Biochemist: The target is protein-glutamate methylesterase/protein-glutamine glutaminase, with this sequence: MSLINMIFIVDDDPIHQQIARIMIERQGISTNIHVFSDAQDVLDHIRHHAEKVDSLPDLILLDLNMPVMDGWEFLDEYTAFYQDLPKRIRIFVLTSSIDEKDKERVRNYGFVSGYLTKPLSKDIIAHLS

The starting nanobody is: QVQLVESGGGLVQAGGSLRLSCAASGRDSSNLHMGWFRQAPGKEREIVGAITYPRDKTYYADSVRGRVTISRDYAQNTVYLQMNSLKPEDTAVYYCAAMDASGRRSIRREEYYEYWGQGTQVTVSS

Computed backbone of the complex, before any changes:
Amino acid sequence: MSLINMIFIVDDDPIHQQIARIMIERQGISTNIHVFSDAQDVLDHIRHHAEKVDSLPDLILLDLNMPVMDGWEFLDEYTAFYQDLPKRIRIFVLTSSIDEKDKERVRNYGFVSGYLTKPLSKDIIAHLS
Amino acid sequence: QVQLVESGGGLVQAGGSLRLSCAASGRDSSNLHMGWFRQAPGKEREIVGAITYPRDKTYYADSVRGRVTISRDYAQNTVYLQMNSLKPEDTAVYYCAAMDASGRRSIRREEYYEYWGQGTQVTVSS
Repeated sequence: MSLINMIFIVDDDPIHQQIARIMIERQGISTNIHVFSDAQDVLDHIRHHAEKVDSLPDLILLDLNMPVMDGWEFLDEYTAFYQDLPKRIRIFVLTSSIDEKDKERVRNYGFVSGYLTKPLSKDIIAHLS
Repeated sequence: QVQLVESGGGLVQAGGSLRLSCAASGRDSSNLHMGWFRQAPGKEREIVGAITYPRDKTYYADSVRGRVTISRDYAQNTVYLQMNSLKPEDTAVYYCAAMDASGRRSIRREEYYEYWGQGTQVTVSS
């Protein structure tokens, strides 16, 4: 299992944030985990550090259902600038939604690496690394 | 059933300030995300800003950012929109709106707001 240098968890629910952090830490794939309750803060971070590869995440776990900026709004904004970044950030949707329409809609975003249903498990984490 | 009543609108000179209030009443009327919208004559209604329940996280549209503040008083079940440095282009009917917070829906999407006030006129003279 290879290490991932930096992971962003984007979810407004503090319980879901903590569960994801614990599972990632227990599997040993990263110790550099940043948690964001507001997806806009993630976009702002990435834009601010767009020329600093070491300040950008390698992996984003993105929830779809959030009250301030939802995951769909995040993906739409990310579409406009991700090709200008100095590295490819792997984005996995990690969500409670089991709606097949949501899974199909995510496929419209070519930069998204996968669709994962909560809760985060050992098997899911193996697919991340 | 949630009812929303706006107050505080009126005529104000450019550069001035105004505070709008939105009093909520009815069953579970304190467990809502609340938003402020405005509609100028001949224009589409647009979001001004919003505040989440229960964490009171705020969003402001770019056209008003830095000039408005939304706050909530749970004891009075009232949401306020403080507007400063008003401009003639802020002239509009301002609406308070609310949505159920249990669905984790985005406060930026007008279509998720279930309850609407009647609106209050704000007129900014030059």

Structural biologist: Every structure and binding outcome here is predicted, not measured.

Biochemist: Numbering each chain sequentially, the first variant changes CDR3: S to G at position 106, I to T at 107 and R to K at 108. S106 hydrogen-bonds to target E73, I107 rests on target P67 and V68, and R108 bonds to that valine's backbone. What happens?

Structural biologist: It ranks worse than the starting design, which remains the parent sequence. The model cannot place it reliably, so no single change can be blamed.

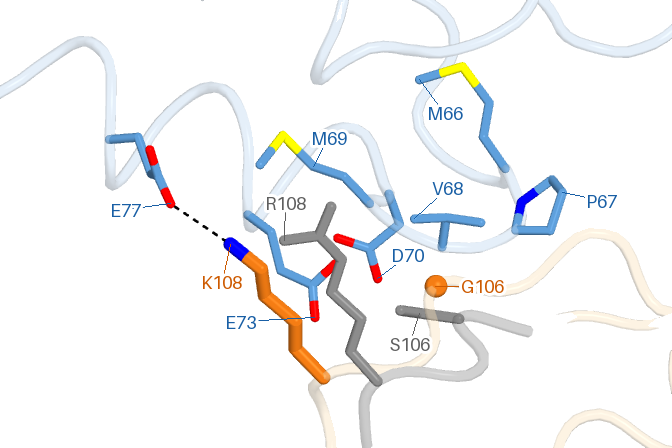
S to G at 106 and R to K at 108 near target V68, D70 and E73, with old side chains gray, new ones orange and target residues blue. Each close-up shows one of several predicted models, with close polar atoms joined by dashes; the discussion ignores those that don't recur across predictions.

Biochemist: What about R to K at position 104? The arginine forms salt bridges with target D11, D12 and D63 and bonds to the backbone at N65 and M66, but sits near the target's positive K118.

Structural biologist: This is predicted to strengthen binding and becomes the parent sequence. The lysine pairs with target D12 and D13 and lies against N65. It may help by keeping a charge partner while escaping repulsion from K118.

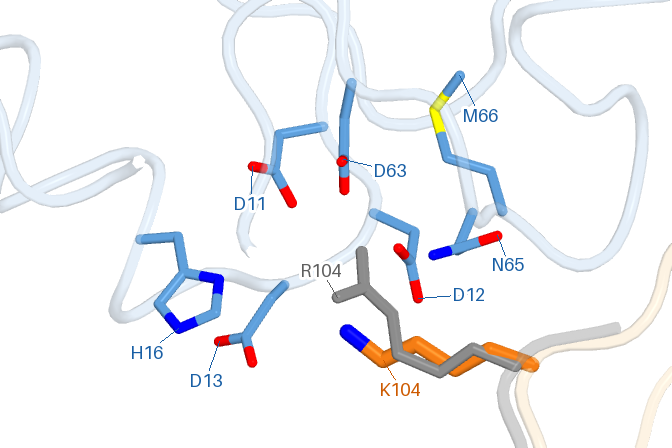
R to K at 104 beside target D11, D12, D13, D63 and N65.

Biochemist: Next come S to W at position 106, I to P at 107 and R to N at 109. S106 and R109 both engage target D70 and E73, while I107 makes a backbone hydrogen bond with target P67.

Structural biologist: The variant underperforms badly in silico, with no dependable docking. Proline has no amide hydrogen to donate, tryptophan is bulky and asparagine is uncharged, so each could contribute.

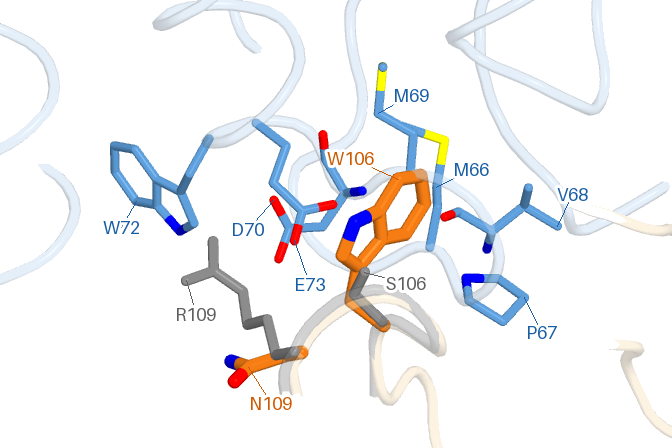
S to W at 106 and R to N at 109, overlaid on the parent pose near target D70 and E73.

Biochemist: Suppose we take K to N at position 104, R to F at 108 and R to I at 109. These form salt bridges with target D12 and D13, E77, and D70 and E73, respectively.

Structural biologist: That ranks far worse, and its placement is uncertain. Removing three positive charges opposite an acidic surface is a plausible cause, though their shares cannot be separated.

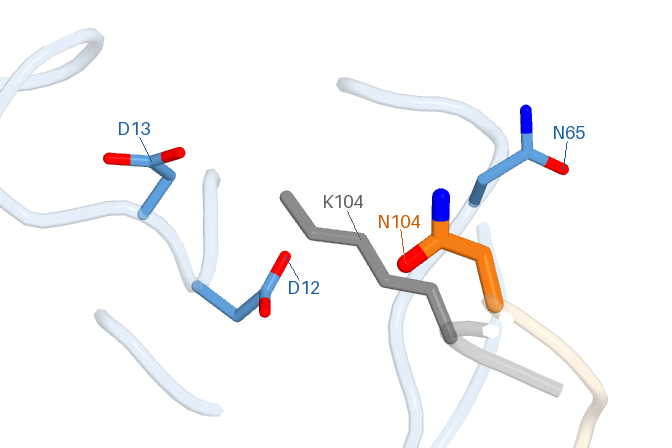
K to N at 104, superimposed on the parent pose beside target D12, D13 and N65.

Biochemist: And R to K at position 105, S to D at 106 and I to L at 107? Binder R105 only grazes target M66 and P67, S106 lies against target D70, and I107 covers target P67 and V68.

Structural biologist: Together they are predicted to destabilize the complex greatly. No reliable structure emerges, but I suspect the aspartate, which would put negative charge beside target D70 and E73.

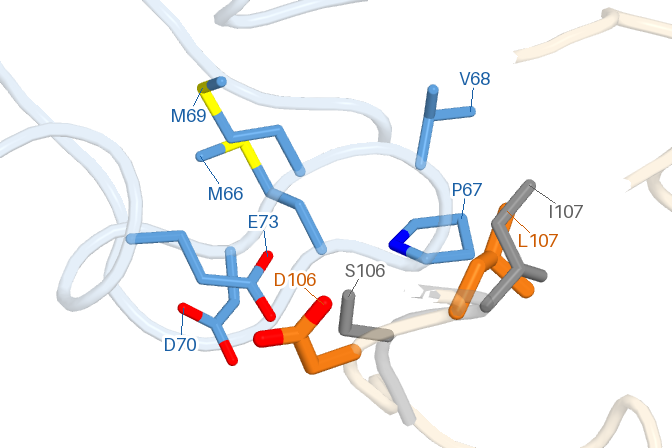
S to D at 106 and I to L at 107, overlaid on the parent pose near target P67, V68, D70 and E73.

Biochemist: How does S to T at position 106 fare alone? The serine touches target D70 and hydrogen-bonds to E73.

Structural biologist: It is predicted to weaken binding, and the model no longer settles on an arrangement. Threonine keeps the hydroxyl, so its extra methyl may crowd the site or disturb the loop's shape.

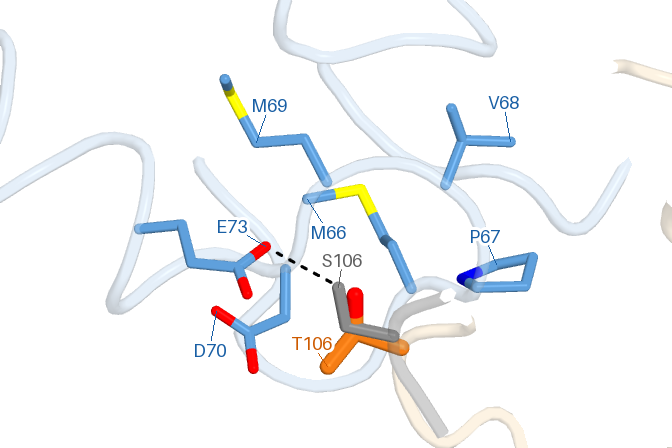
S to T at 106 near target D70 and E73.

Biochemist: Now take R to Y at position 55 and Y to F at 59, both in CDR2, with R to H at 109. R55 brushes target D12, Y59 has no consistent partner, and R109 pairs with target D70 and E73.

Structural biologist: This ranks worse, without a trustworthy pose. Histidine is mostly neutral, so losing those salt bridges is a likely contributor.

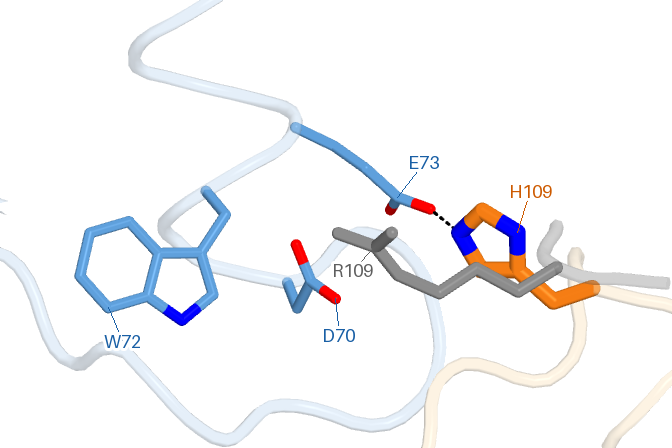
R to H at 109 near target D70, W72 and E73.

Biochemist: Another variant has H to Y at position 33 in CDR1, K to R at 57 and K to N at 104. H33 hardly reaches target P67, K57 leans on target V68, and K104 pairs with target D12 and D13.

Structural biologist: It outperforms the parent sequence in silico and replaces it. Y33 and the binder's T52 now rest against target P67. R57 keeps the V68 contact, adding a salt bridge to target D38 and a hydrogen bond to the S37 backbone, while N104 hydrogen-bonds to target D12. The broader grip probably helps, but no one change can claim the credit.

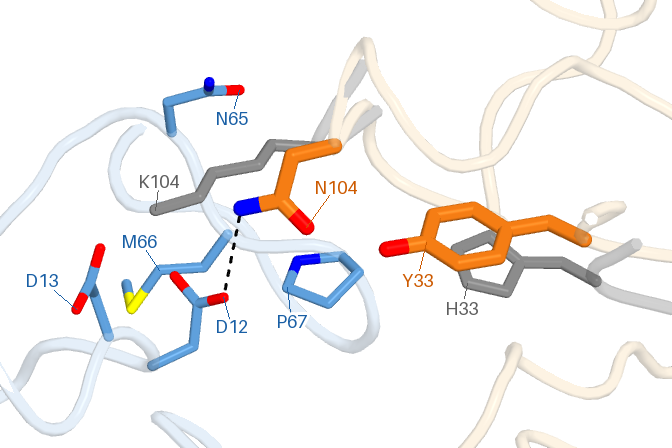
K to N at 104 and H to Y at 33 near target D12, N65 and P67.

Biochemist: What if that asparagine, with its bond to target D12, gets shorter: N to S at position 104?

Structural biologist: The variant ranks far worse. Serine still bonds to D12 and adds a backbone bond with target M66, but binder T52 loses target P67 and R57 loses target S37. The binder may shift at CDR2's expense, although these contacts hardly explain so large a drop.

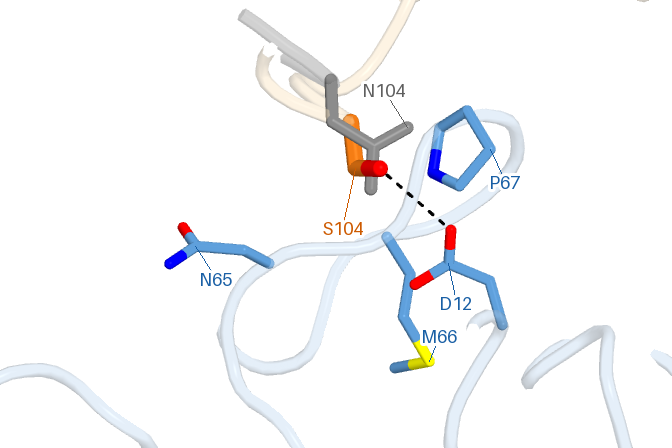
N to S at 104 beside target D12, N65 and M66.

Biochemist: Consider Y to H at position 33, I to T at 107 and R to Q at 109. On the target, Y33 meets P67, I107 meets P67 and V68, and R109 pairs with D70 and E73.

Structural biologist: These are predicted to weaken binding. H33 and T107 both contact P67, but T107 leaves V68 and Q109 keeps just a hydrogen bond to E73. Binder R57 also loses target D38. The missing salt bridges may account for the decline.

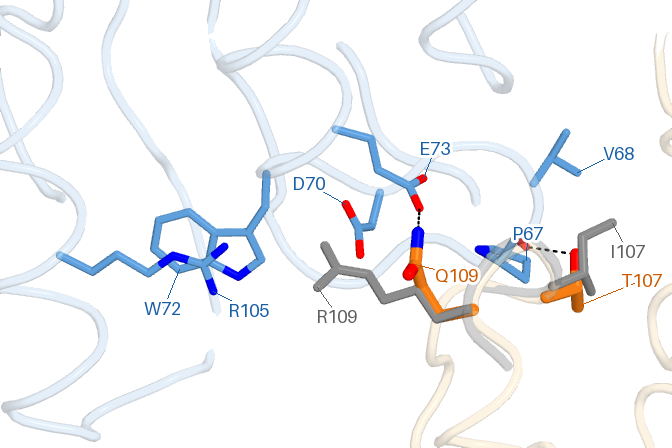
R to Q at 109 and I to T at 107 near target P67, V68, D70 and E73.

Biochemist: How about Y to T at position 33, S to D at 106 and I to N at 107? Y33 and I107 lie against target P67 and V68, respectively, and S106 bonds to target E73.

Structural biologist: It underperforms by a wide margin in silico and cannot be docked with confidence. It probably suffers from both poorer nonpolar coverage and an acid facing acids.

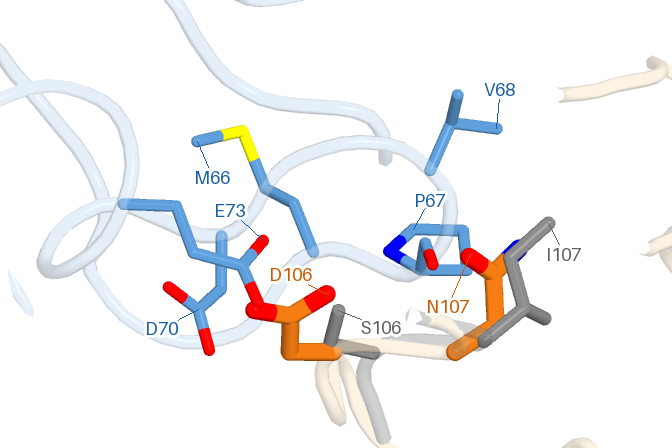
S to D at 106 and I to N at 107, laid over the parent pose near target P67, V68, D70 and E73.

Biochemist: And I to V at position 107 alone? The isoleucine touches target V68 and shares a backbone bond with P67.

Structural biologist: It ranks about the same, so the parent sequence keeps isoleucine. Valine retains the backbone bond and leans on P67 instead of V68. Binder G103 gains a hydrogen bond to target N65, and R108 a salt bridge to target E73. A slightly smaller branched, nonpolar residue seems adequate.

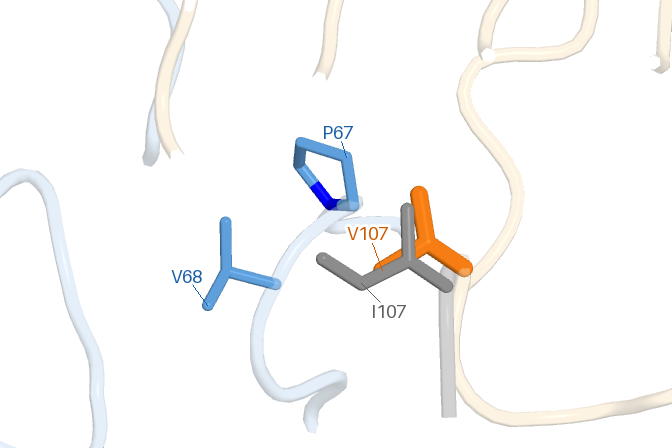
I to V at 107 beside target P67 and V68.

Biochemist: Next are R to N at position 55, R to K at 105 and Y to F at 112. R55 skims target D12 and P14, binder R105 skims target N65 through P67, and Y112 has no regular contact.

Structural biologist: The combination is predicted to stabilize the complex and becomes the parent sequence. N55 has no lasting partner, K105 skims the same residues, and F112 just reaches target D70. Such faint contacts do not explain the gain.

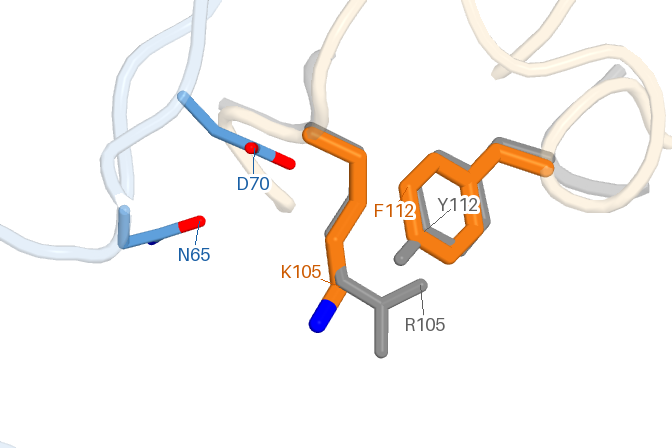
R to K at 105 and Y to F at 112 near target N65 and D70.

Biochemist: What does R to H at position 109 do by itself? The arginine pairs with target D70 and E73, though it is near the target's own R105.

Structural biologist: It ranks worse. Histidine touches and hydrogen-bonds to E73, but both salt bridges disappear. That suggests the positive charge is worth more than any repulsion it brings.

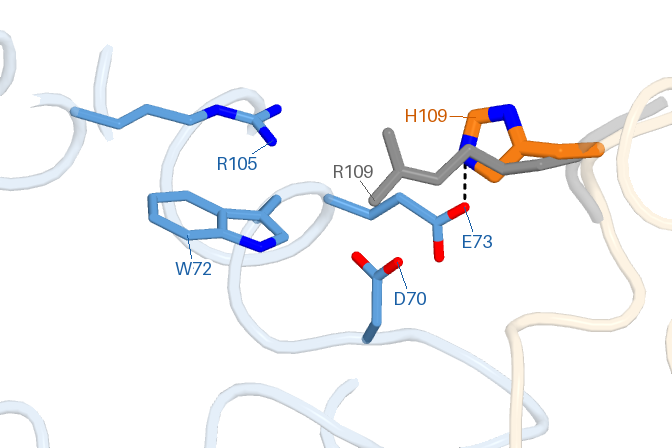
R to H at 109 near target D70, E73 and R105.

Biochemist: Then there are Y to F at position 33, K to L at 105 and R to L at 108. Y33 rests on target P67, K105 grazes that loop, and R108 bonds to target V68's backbone while lying along M69 and E73.

Structural biologist: Binding is predicted to weaken sharply, and the pose is unresolved. Leucine's side chain can neither hydrogen-bond nor complement nearby acids, which may matter at 108, but the effects are entangled.

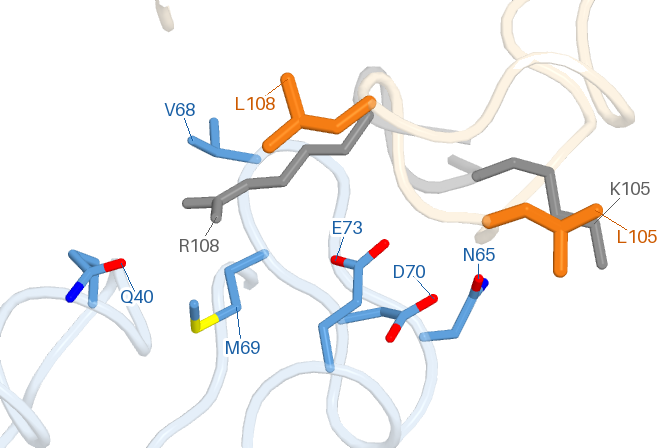
R to L at 108 and K to L at 105, overlaid on the parent pose near target N65, V68, M69 and E73.

Biochemist: What about R to S at position 57, S to K at 106 and I to N at 107? On the target, R57 holds S37, D38 and V68, S106 holds D70 and E73, and I107 holds P67 and V68.

Structural biologist: This ranks far worse. The binder adopts a different pose, where none of the three keeps a stable contact. Disturbing CDR2 and CDR3 together probably leaves too little to hold the original arrangement.

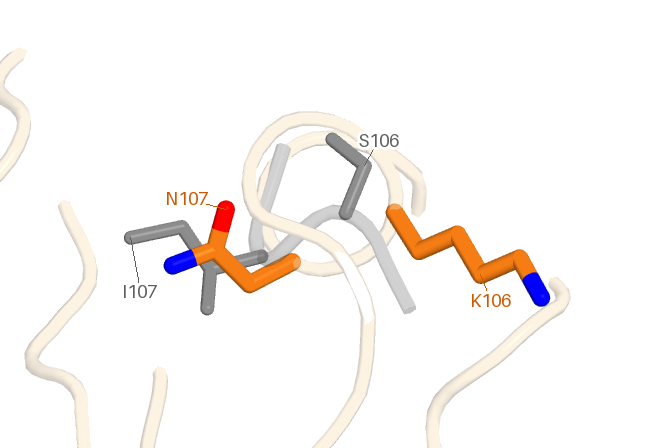
S to K at 106 and I to N at 107, with the old binder laid onto the new pose and no target residue close enough to draw.

Biochemist: Take S to G at position 106, R to K at 108 and R to N at 109. All three contact target E73; S106 and R109 also meet D70, and R108 bonds to V68's backbone.

Structural biologist: The variant underperforms heavily in silico. K108 keeps the V68 bond and pairs with E73, but G106 only brushes target N65 through P67, and N109 disengages. Binder K105 picks up target D12 and N65, while N104 loses D12 and R57 loses target S37. The gains apparently cannot replace the hold on D70 and E73.

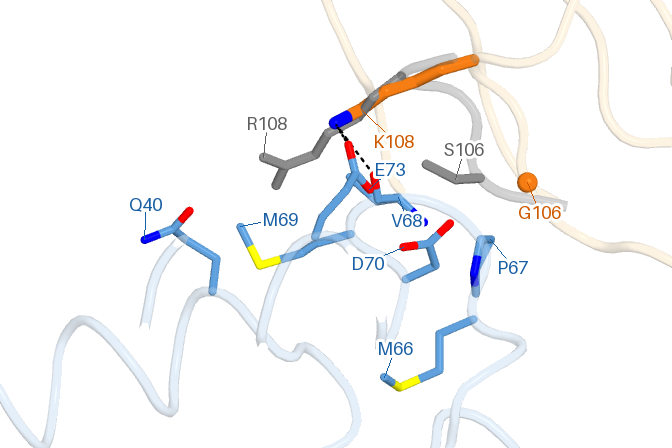
R to K at 108 and S to G at 106 near target P67, V68, D70 and E73.

Biochemist: And R to Y at position 57, Y to F at 59 and R to S at 108? R57 engages target S37 and D38, R108 meets target M69 and E73, and both touch target V68, which Y59 merely grazes.

Structural biologist: It is predicted to destabilize the complex severely, leaving no credible pose. Losing both arginines around V68 is the likeliest reason.

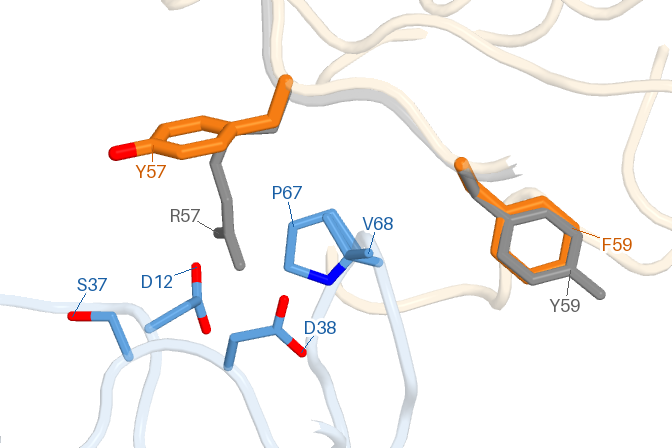
R to Y at 57 and Y to F at 59, superimposed on the parent pose near target S37, D38 and V68.

Biochemist: Which design comes out best overall?

Structural biologist: The one carrying Y33, N55, R57, N104, K105 and F112. It ranks far better than the start, with moderate confidence in its predicted interface: QVQLVESGGGLVQAGGSLRLSCAASGRDSSNLYMGWFRQAPGKEREIVGAITYPNDRTYYADSVRGRVTISRDYAQNTVYLQMNSLKPEDTAVYYCAAMDASGNKSIRREEFYEYWGQGTQVTVSS

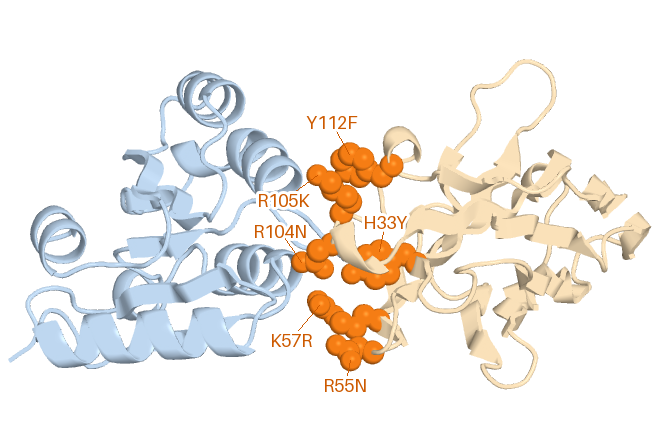
The final complex, with the target pale blue, the binder pale orange and side chains differing from the start as orange spheres.

Biochemist: So what does this target want from a binder?

Structural biologist: The predictions favor a hold on the target's N65 to D70 loop and its neighboring acids. Binder Y33, T52 and a branched nonpolar residue at 107, isoleucine or valine, cover P67. Arginine at 57 reaches target S37 and D38, arginine at 108 lies along V68, M69 and E73, and arginine at 109 pairs with D70 and E73. Position 106 favors a small serine bonded to E73, and 104 a side chain that meets D12: lysine over arginine, and asparagine over serine.

The predictions disfavor threonine at 106, serine at 104 and histidine at 109, each tested alone. Combined changes also caution against acids or bulk at 106, polar residues or proline at 107, and removing the arginines at 57 and 108, though that evidence is less direct.